The starting design is a 123-residue nanobody (VHH) modelled against a DUF4864 domain-containing protein from Aliiroseovarius. Residues are numbered sequentially along each chain, not by an antibody scheme. All structures and binding effects described here are computed, not measured.

Target sequence: MRFPTSLLLAMALMLSPAYAQEQSIEDVISSQIDAFGAQDADKAFSYASPTIQSLFGTPEAFGMMVQNGYPMVQNPAELEYVDQITNGSYTLQRLRIQDQSGQDHWFAYEMIVIDGDWRINGVYRIGPIGLSA

Starting nanobody: QVQLVESGGGLVQAGGSLRLSCAASGRTFNIKIMGWFRQAPGKERESVAAIILRYDVPHYADSVKGRFTISRDNSKNTVYLQMNSLKPEDTAVYYCAAQTGPFGFAESEVDYWGQGTQVTVSS

Folding the sequences together gives this model.
Amino acid sequence: MRFPTSLLLAMALMLSPAYAQEQSIEDVISSQIDAFGAQDADKAFSYASPTIQSLFGTPEAFGMMVQNGYPMVQNPAELEYVDQITNGSYTLQRLRIQDQSGQDHWFAYEMIVIDGDWRINGVYRIGPIGLSA
Amino acid sequence: QVQLVESGGGLVQAGGSLRLSCAASGRTFNIKIMGWFRQAPGKERESVAAIILRYDVPHYADSVKGRFTISRDNSKNTVYLQMNSLKPEDTAVYYCAAQTGPFGFAESEVDYWGQGTQVTVSS
Repeated sequence: MRFPTSLLLAMALMLSPAYAQEQSIEDVISSQIDAFGAQDADKAFSYASPTIQSLFGTPEAFGMMVQNGYPMVQNPAELEYVDQITNGSYTLQRLRIQDQSGQDHWFAYEMIVIDGDWRINGVYRIGPIGLSA
Repeated sequence: QVQLVESGGGLVQAGGSLRLSCAASGRTFNIKIMGWFRQAPGKERESVAAIILRYDVPHYADSVKGRFTISRDNSKNTVYLQMNSLKPEDTAVYYCAAQTGPFGFAESEVDYWGQGTQVTVSS
């Protein structure tokens, strides 16, 4: 008696749904900065919280505010993430941006979660972090 | 809508201390940052210290770091500036400042100012 049939080994690749981790706080901030550098105001605006979006009304108004007041975020030479401070559902990401002239600028980004995604809810200017006088 | 009232200014010898107070009243629930600016005669007004209220994160100008401390009371409607090791160059009018907007803390972004209190440091 012949054994019938080769057993076909079906290797089912069990792709777990790769939960694309929601973009990290750093990824969101970096992506917005990249969007400013590409002059993509619509994309930059999309990373802002609903509160920020309501404050400015349009991507163009938001982009003009950044262009006029915060040009160092549009073309940084360096970007360094320093630390995070959490209070409830709010996270403050502190960071350093070096502009093209080599000058350092220190910021605190207030981050909140909206529908599972991090959004930028405020950007405060701060002094040097980790520097003594 | 928001009123800021400073107190605690005066004359002090170099090396001395003063404590400034700023009481906020009115619609204070939207304030994001409170802090202190100062203006010496013939100079531009400059930021001295600030506190990001949600996080209790203090912030200092380099010229005052290690000598000045910003704090707030339990009600969170009053901020203090403890000024130690005072120098003649600290002589200025000190202004309490409050901001409701989510950006910066430059002079142009301050929404509410106090009347100012004179601090004079004699040598």

The nanobody's CDR2 lies across the target's strands. Arg54 hydrogen-bonds through its backbone to target Asn87, rests on Tyr90 and forms a salt bridge with Glu110. Binder Tyr55 contacts target Ile85, Tyr90 and Leu92 and hydrogen-bonds to Glu110. Binder Ile33 and Ile52 flank target Tyr124, and binder His59 reaches Ile126 and Gly127.

In CDR3, Pro102 and Phe103 meet a hydrophobic, largely helical patch comprising target Ile52, Leu55, Phe56, Met65 and Val123. The backbones of binder Pro102 and Gly104 pair with that of Val123, and Gly104 also hydrogen-bonds to target Tyr70.

Each variant is made from, and compared with, the best design so far, called the template. All changes are in the binder.

## Variant 1

Given Arg54→Ser/Tyr55→Phe, the variant is expected to fall short of the template in binding. Ser54 keeps the backbone hydrogen bond to target Asn87 but loses the Tyr90 contact and the Glu110 salt bridge. Phe55 adds contacts with target Asn87 and Thr91 but has no hydroxyl for Glu110. Leaving that carboxylate without either polar partner may explain the decline, and the template stays.

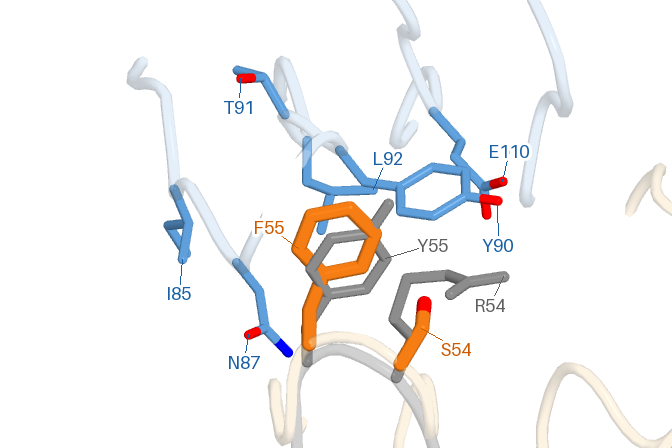
Arg54→Ser/Tyr55→Phe near target Ile85, Asn87, Tyr90, Leu92 and Glu110, with old side chains in gray, new ones in orange and target residues in blue. In every panel, a dashed line is a polar contact in that particular model; the description keeps to bonds found in a majority of the models.

## Variant 2

With Arg54→Thr/Gly104→Ser, predicted binding comes out much weaker than for the template. Thr54 touches target Asn87 but gives up Tyr90 and the salt bridge. Ser104 hydrogen-bonds to target Tyr70 and the Arg125 backbone, yet its backbone pairing with Val123 disappears, as does the contact between binder Phe103 and Val123. The new polar bonds apparently cannot offset losses in both loops, and neither change is kept.

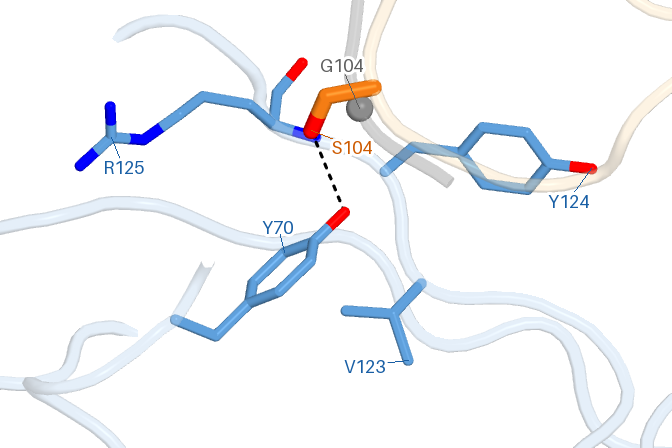
Gly104→Ser beside target Tyr70, Val123, Tyr124 and Arg125.

## Variant 3

The calculations indicate that His59→Tyr/Phe103→Leu is roughly neutral toward complex formation. Tyr59 still lies against target Ile126 and Gly127, without the hydrogen bond to the latter. Leu103 no longer reaches target Ile52 but retains Phe56, Met65 and Val123, suggesting that a sizeable aliphatic side chain can replace the ring. The template is unchanged.

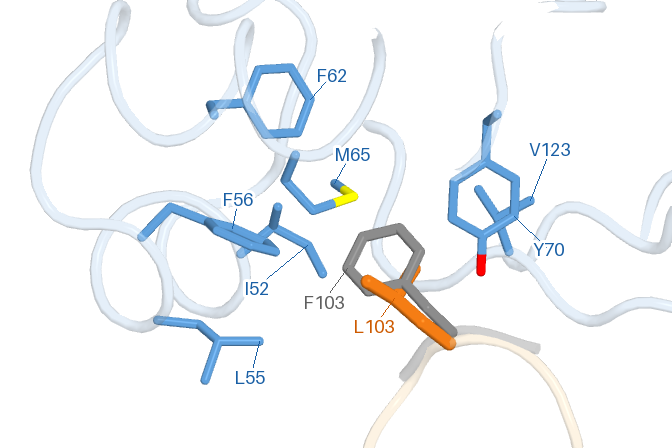
Phe103→Leu among target Ile52, Phe56, Met65 and Val123.

## Variant 4

For Ile33→Thr, the prediction is approximate parity in affinity. Isoleucine sits against target Tyr124, whereas the smaller, more polar threonine only grazes it. This particular contact therefore seems to contribute little, and the template keeps Ile33.

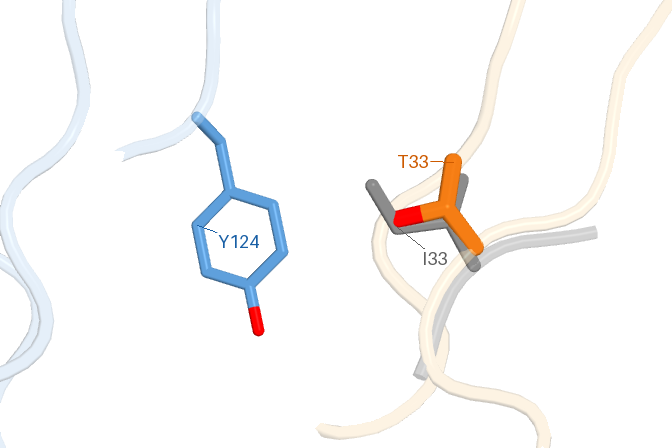
Ile33→Thr next to target Tyr124.

## Variant 5

The Ile52→Val/Glu109→Val change is predicted to reduce affinity. Binder Val52 still meets target Tyr124, while Val109 loses the glutamate's marginal contact with target Tyr70. Elsewhere, binder Phe103 gains Tyr70 and binder Tyr55 loses Ile85. These small differences do not clearly explain the result, and the changes are dropped.

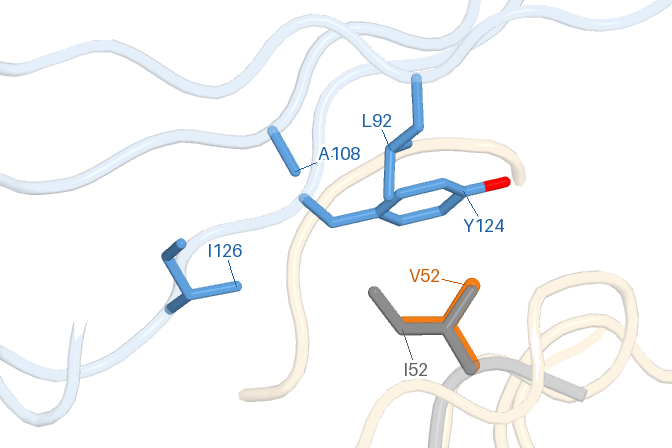
Binder Ile52→Val near target Leu92, Ala108, Tyr124 and Ile126.

## Variant 6

Tyr55→Lys/Gly104→Tyr is flagged by the modelling as probably far looser than the template. No reliable bound arrangement emerges, so only the old contacts offer clues. Lysine puts a flexible, charged chain where a ring covered target Ile85, Tyr90 and Leu92, and tyrosine adds bulk where glycine approached the Val123 backbone. Either could be disruptive, and neither is adopted.

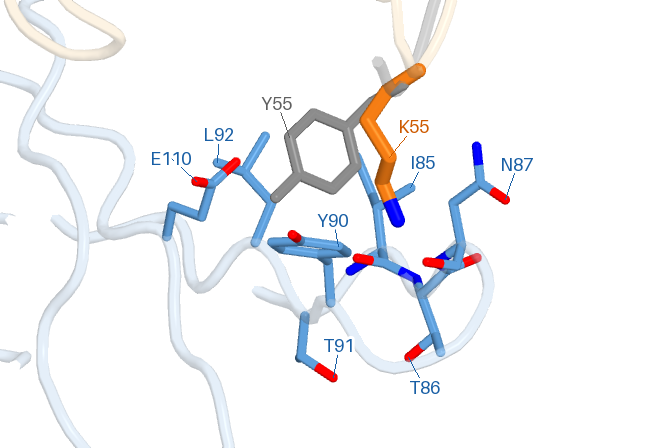
Tyr55→Lys laid onto the template's pose, near target Ile85, Tyr90, Leu92 and Glu110.

## Variant 7

Given Tyr55→Arg/Phe103→Leu, the variant is expected to bind far less well than the template. Again, the nanobody cannot be placed with confidence. Because Leu103 is tolerated in variant 3, suspicion falls on Arg55. Although target Glu110 is close by, a positive charge seems a poor exchange for a ring on this largely nonpolar surface. The template stands.

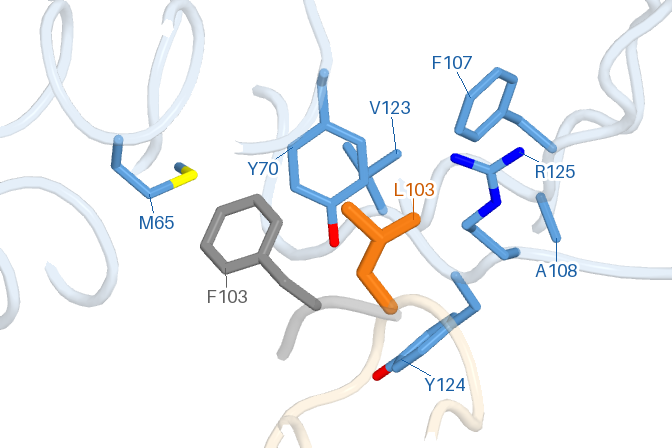
Phe103→Leu laid onto the template's pose, near target Met65, Tyr70, Val123 and Tyr124.

## Variant 8

With Ile33→Val/Tyr55→Phe, computed binding comes out stronger than for the template. Val33 maintains contact with target Tyr124, which binder Lys32 now touches too. Phe55 gives up the hydrogen bond to target Glu110 but extends its contacts to Asn87 and Thr91. The hydroxyl thus appears dispensable, which points to the loss of Arg54 as the likelier problem in variant 1. The gain cannot be assigned to one change, and both enter the new template.

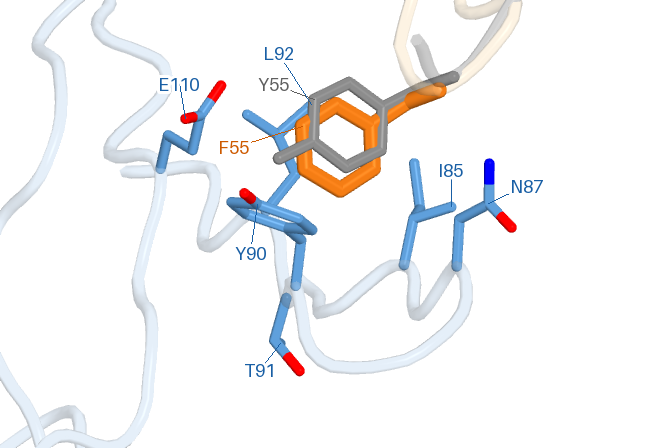
Tyr55→Phe against target Ile85, Asn87, Tyr90, Thr91, Leu92 and Glu110.

## Variant 9

The calculations indicate that Val57→Phe/Gly104→Leu disfavors complex formation. Phe57 keeps the valine's contacts with target Ile85, Leu92 and Arg94 and adds Ile126. Leu104 still pairs with the target's Val123 backbone and touches Arg125, but loses its hydrogen bond to Tyr70. Binder Glu109 also loses a hydrogen bond it makes to Tyr70 in the template, and Lys32 leaves Tyr124. The extra bulk may disturb these contacts, and it is not carried forward.

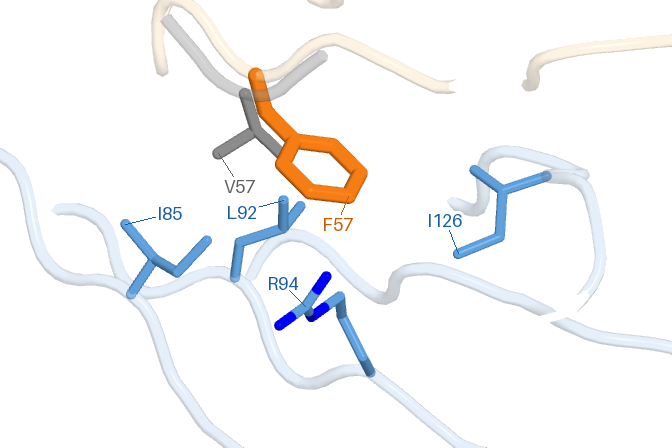
Val57→Phe near target Ile85, Leu92, Arg94 and Ile126.

## Variant 10

For Gly104→Ala/Glu109→Pro, the prediction is a loss of affinity. The binding pose shifts, and Ala104 meets target Ile52 and Phe56 instead of hydrogen-bonding to Tyr70 and Val123. Binder Phe105 takes over Met65 from Phe103 and also reaches target Val66 and Tyr70, while Pro109 makes no lasting contact. The rearranged CDR3 seems a poorer fit, though either change could be responsible. The template is retained.

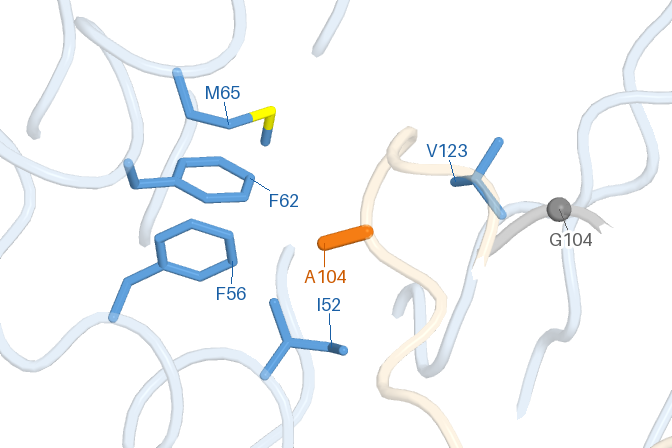
Gly104→Ala, with the old binder laid onto the new pose, near target Ile52, Phe56, Met65 and Val123.

## Variant 11

The Phe55→Asn/His59→Arg change is predicted to reduce affinity sharply. No dependable pose is obtained. In the template, His59 touches target Ile126 and Phe55 covers the broad patch around Tyr90 and Leu92. A small polar amide is unlikely to replace that ring, although Arg59 may share the blame. Both changes are discarded.

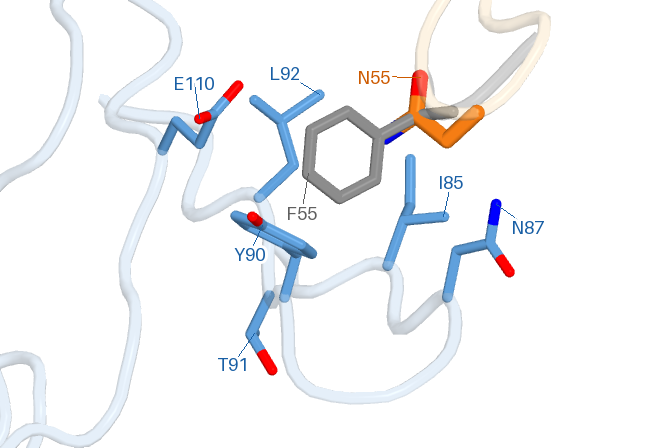
Phe55→Asn laid onto the template's pose, near target Ile85, Tyr90, Leu92 and Glu110.

## Variant 12

Lys32→Arg is flagged by the modelling as probably tighter than the template. Lysine simply rests against target Tyr124. Arginine keeps that contact and adds hydrogen bonds to Tyr124 and the Asn121 backbone, plus a salt bridge with Glu110. Binder Phe103 also gains contact with target Tyr70. Since the charge is unchanged, the benefit plausibly comes from the guanidinium group's reach and its ability to donate hydrogen bonds in several directions. This variant becomes the template.

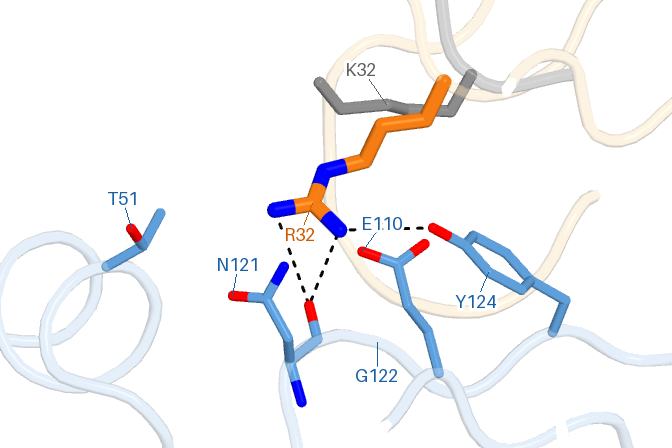
Lys32→Arg near target Glu110, Asn121 and Tyr124.

## Variant 13

Given Gly101→Lys/Pro102→Phe, the variant is expected to bind less well than the template. Lys101 has no persistent contact where glycine skimmed target Tyr124. Phe102 keeps the backbone bond to target Val123 and trades Leu55 for Phe56, Met65, Gly122 and the Val123 side chain. However, binder Phe103 loses target Ile52, and Gly104 no longer pairs with Val123. The added hydrophobic contact may come at the cost of loop geometry, and the template stays.

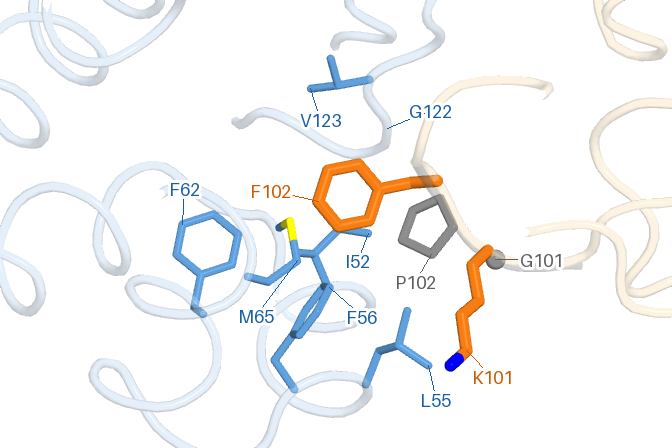
Gly101→Lys/Pro102→Phe near target Ile52, Leu55, Phe56, Met65 and Val123.

## Variant 14

With Arg32→Lys/Phe55→Ser, predicted binding comes out much weaker than for the template, with no trustworthy pose. Restoring lysine presumably forfeits the arginine's hydrogen bonds, but variant 8 has Lys32 and still forms a well-defined complex. Ser55 is the only difference from that design, which implicates removal of the ring from target Ile85, Tyr90 and Leu92. Neither change is kept.

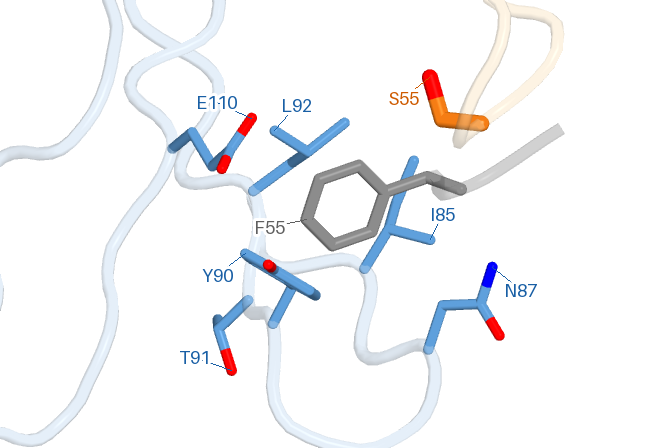
Phe55→Ser laid onto the template's pose, near target Ile85, Tyr90, Leu92 and Glu110.

## Variant 15

The calculations indicate that Val57→Ala/Gln99→Leu favors complex formation. Ala57 largely withdraws from target Ile85 and Leu92, while Leu99 settles against Tyr124, which glutamine only brushed. Binder Glu109 also gains a salt bridge with target Arg125. Better nonpolar cover of Tyr124 is a plausible cause, but the two changes are not tested separately. Both are carried forward.

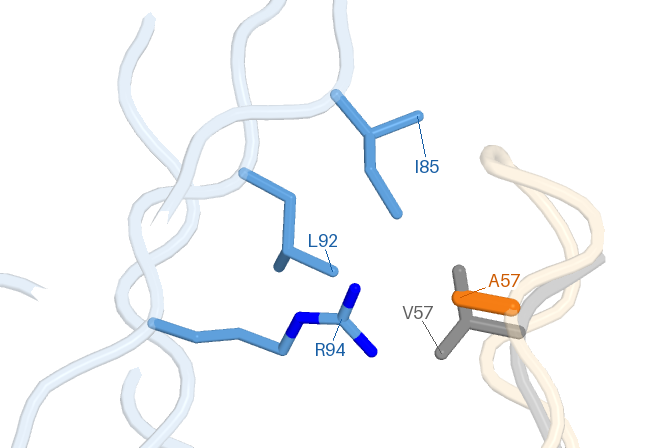
Val57→Ala near target Ile85, Leu92 and Arg94.

## Final design

Variant 15 is the best design overall. It carries Lys32→Arg/Ile33→Val/Tyr55→Phe/Val57→Ala/Gln99→Leu and is predicted to bind far better than the start, through a confidently modelled interface.

Final nanobody: QVQLVESGGGLVQAGGSLRLSCAASGRTFNIRVMGWFRQAPGKERESVAAIILRFDAPHYADSVKGRFTISRDNSKNTVYLQMNSLKPEDTAVYYCAALTGPFGFAESEVDYWGQGTQVTVSS

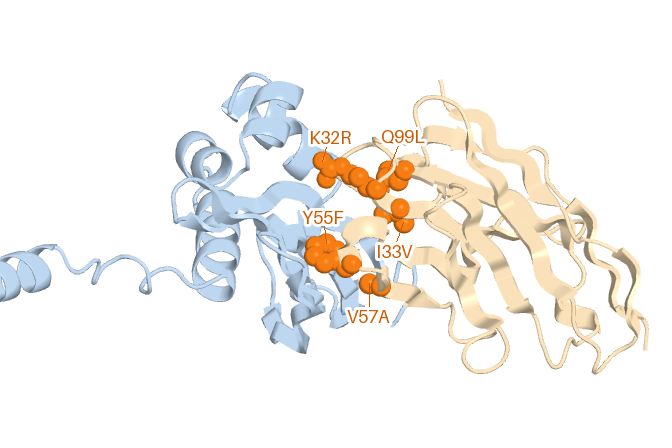
The final complex, with the target in pale blue, the binder in pale orange and side chains that differ from the start as orange spheres.

## What the predictions favor

On the target's strands, the predictions favor an aromatic ring at binder position 55, over target Ile85, Tyr90 and Leu92, and Arg54 paired with target Glu110. Around target Tyr124, they favor nonpolar residues (binder Val33, Ile52 and Leu99) together with Arg32. That arginine's hydrogen bonds to Tyr124 and Asn121 persist in the final model, although its salt bridge does not. Position 57 needs no more than alanine alongside Leu99.

In CDR3, they favor Pro102 and a sizeable hydrophobic residue at 103 against the target's helices. Gly104 completes the backbone pairing with target Val123 and Arg125, and binder Glu109 engages target Tyr70 and Arg125.

The predictions argue against charged or small polar residues at 55, replacing Arg54 with a short side chain, and any of the side chains tried at 104. Most of this evidence comes from paired changes, but it suggests that extra contact is seldom worth disturbing the CDR3 hydrogen bonds.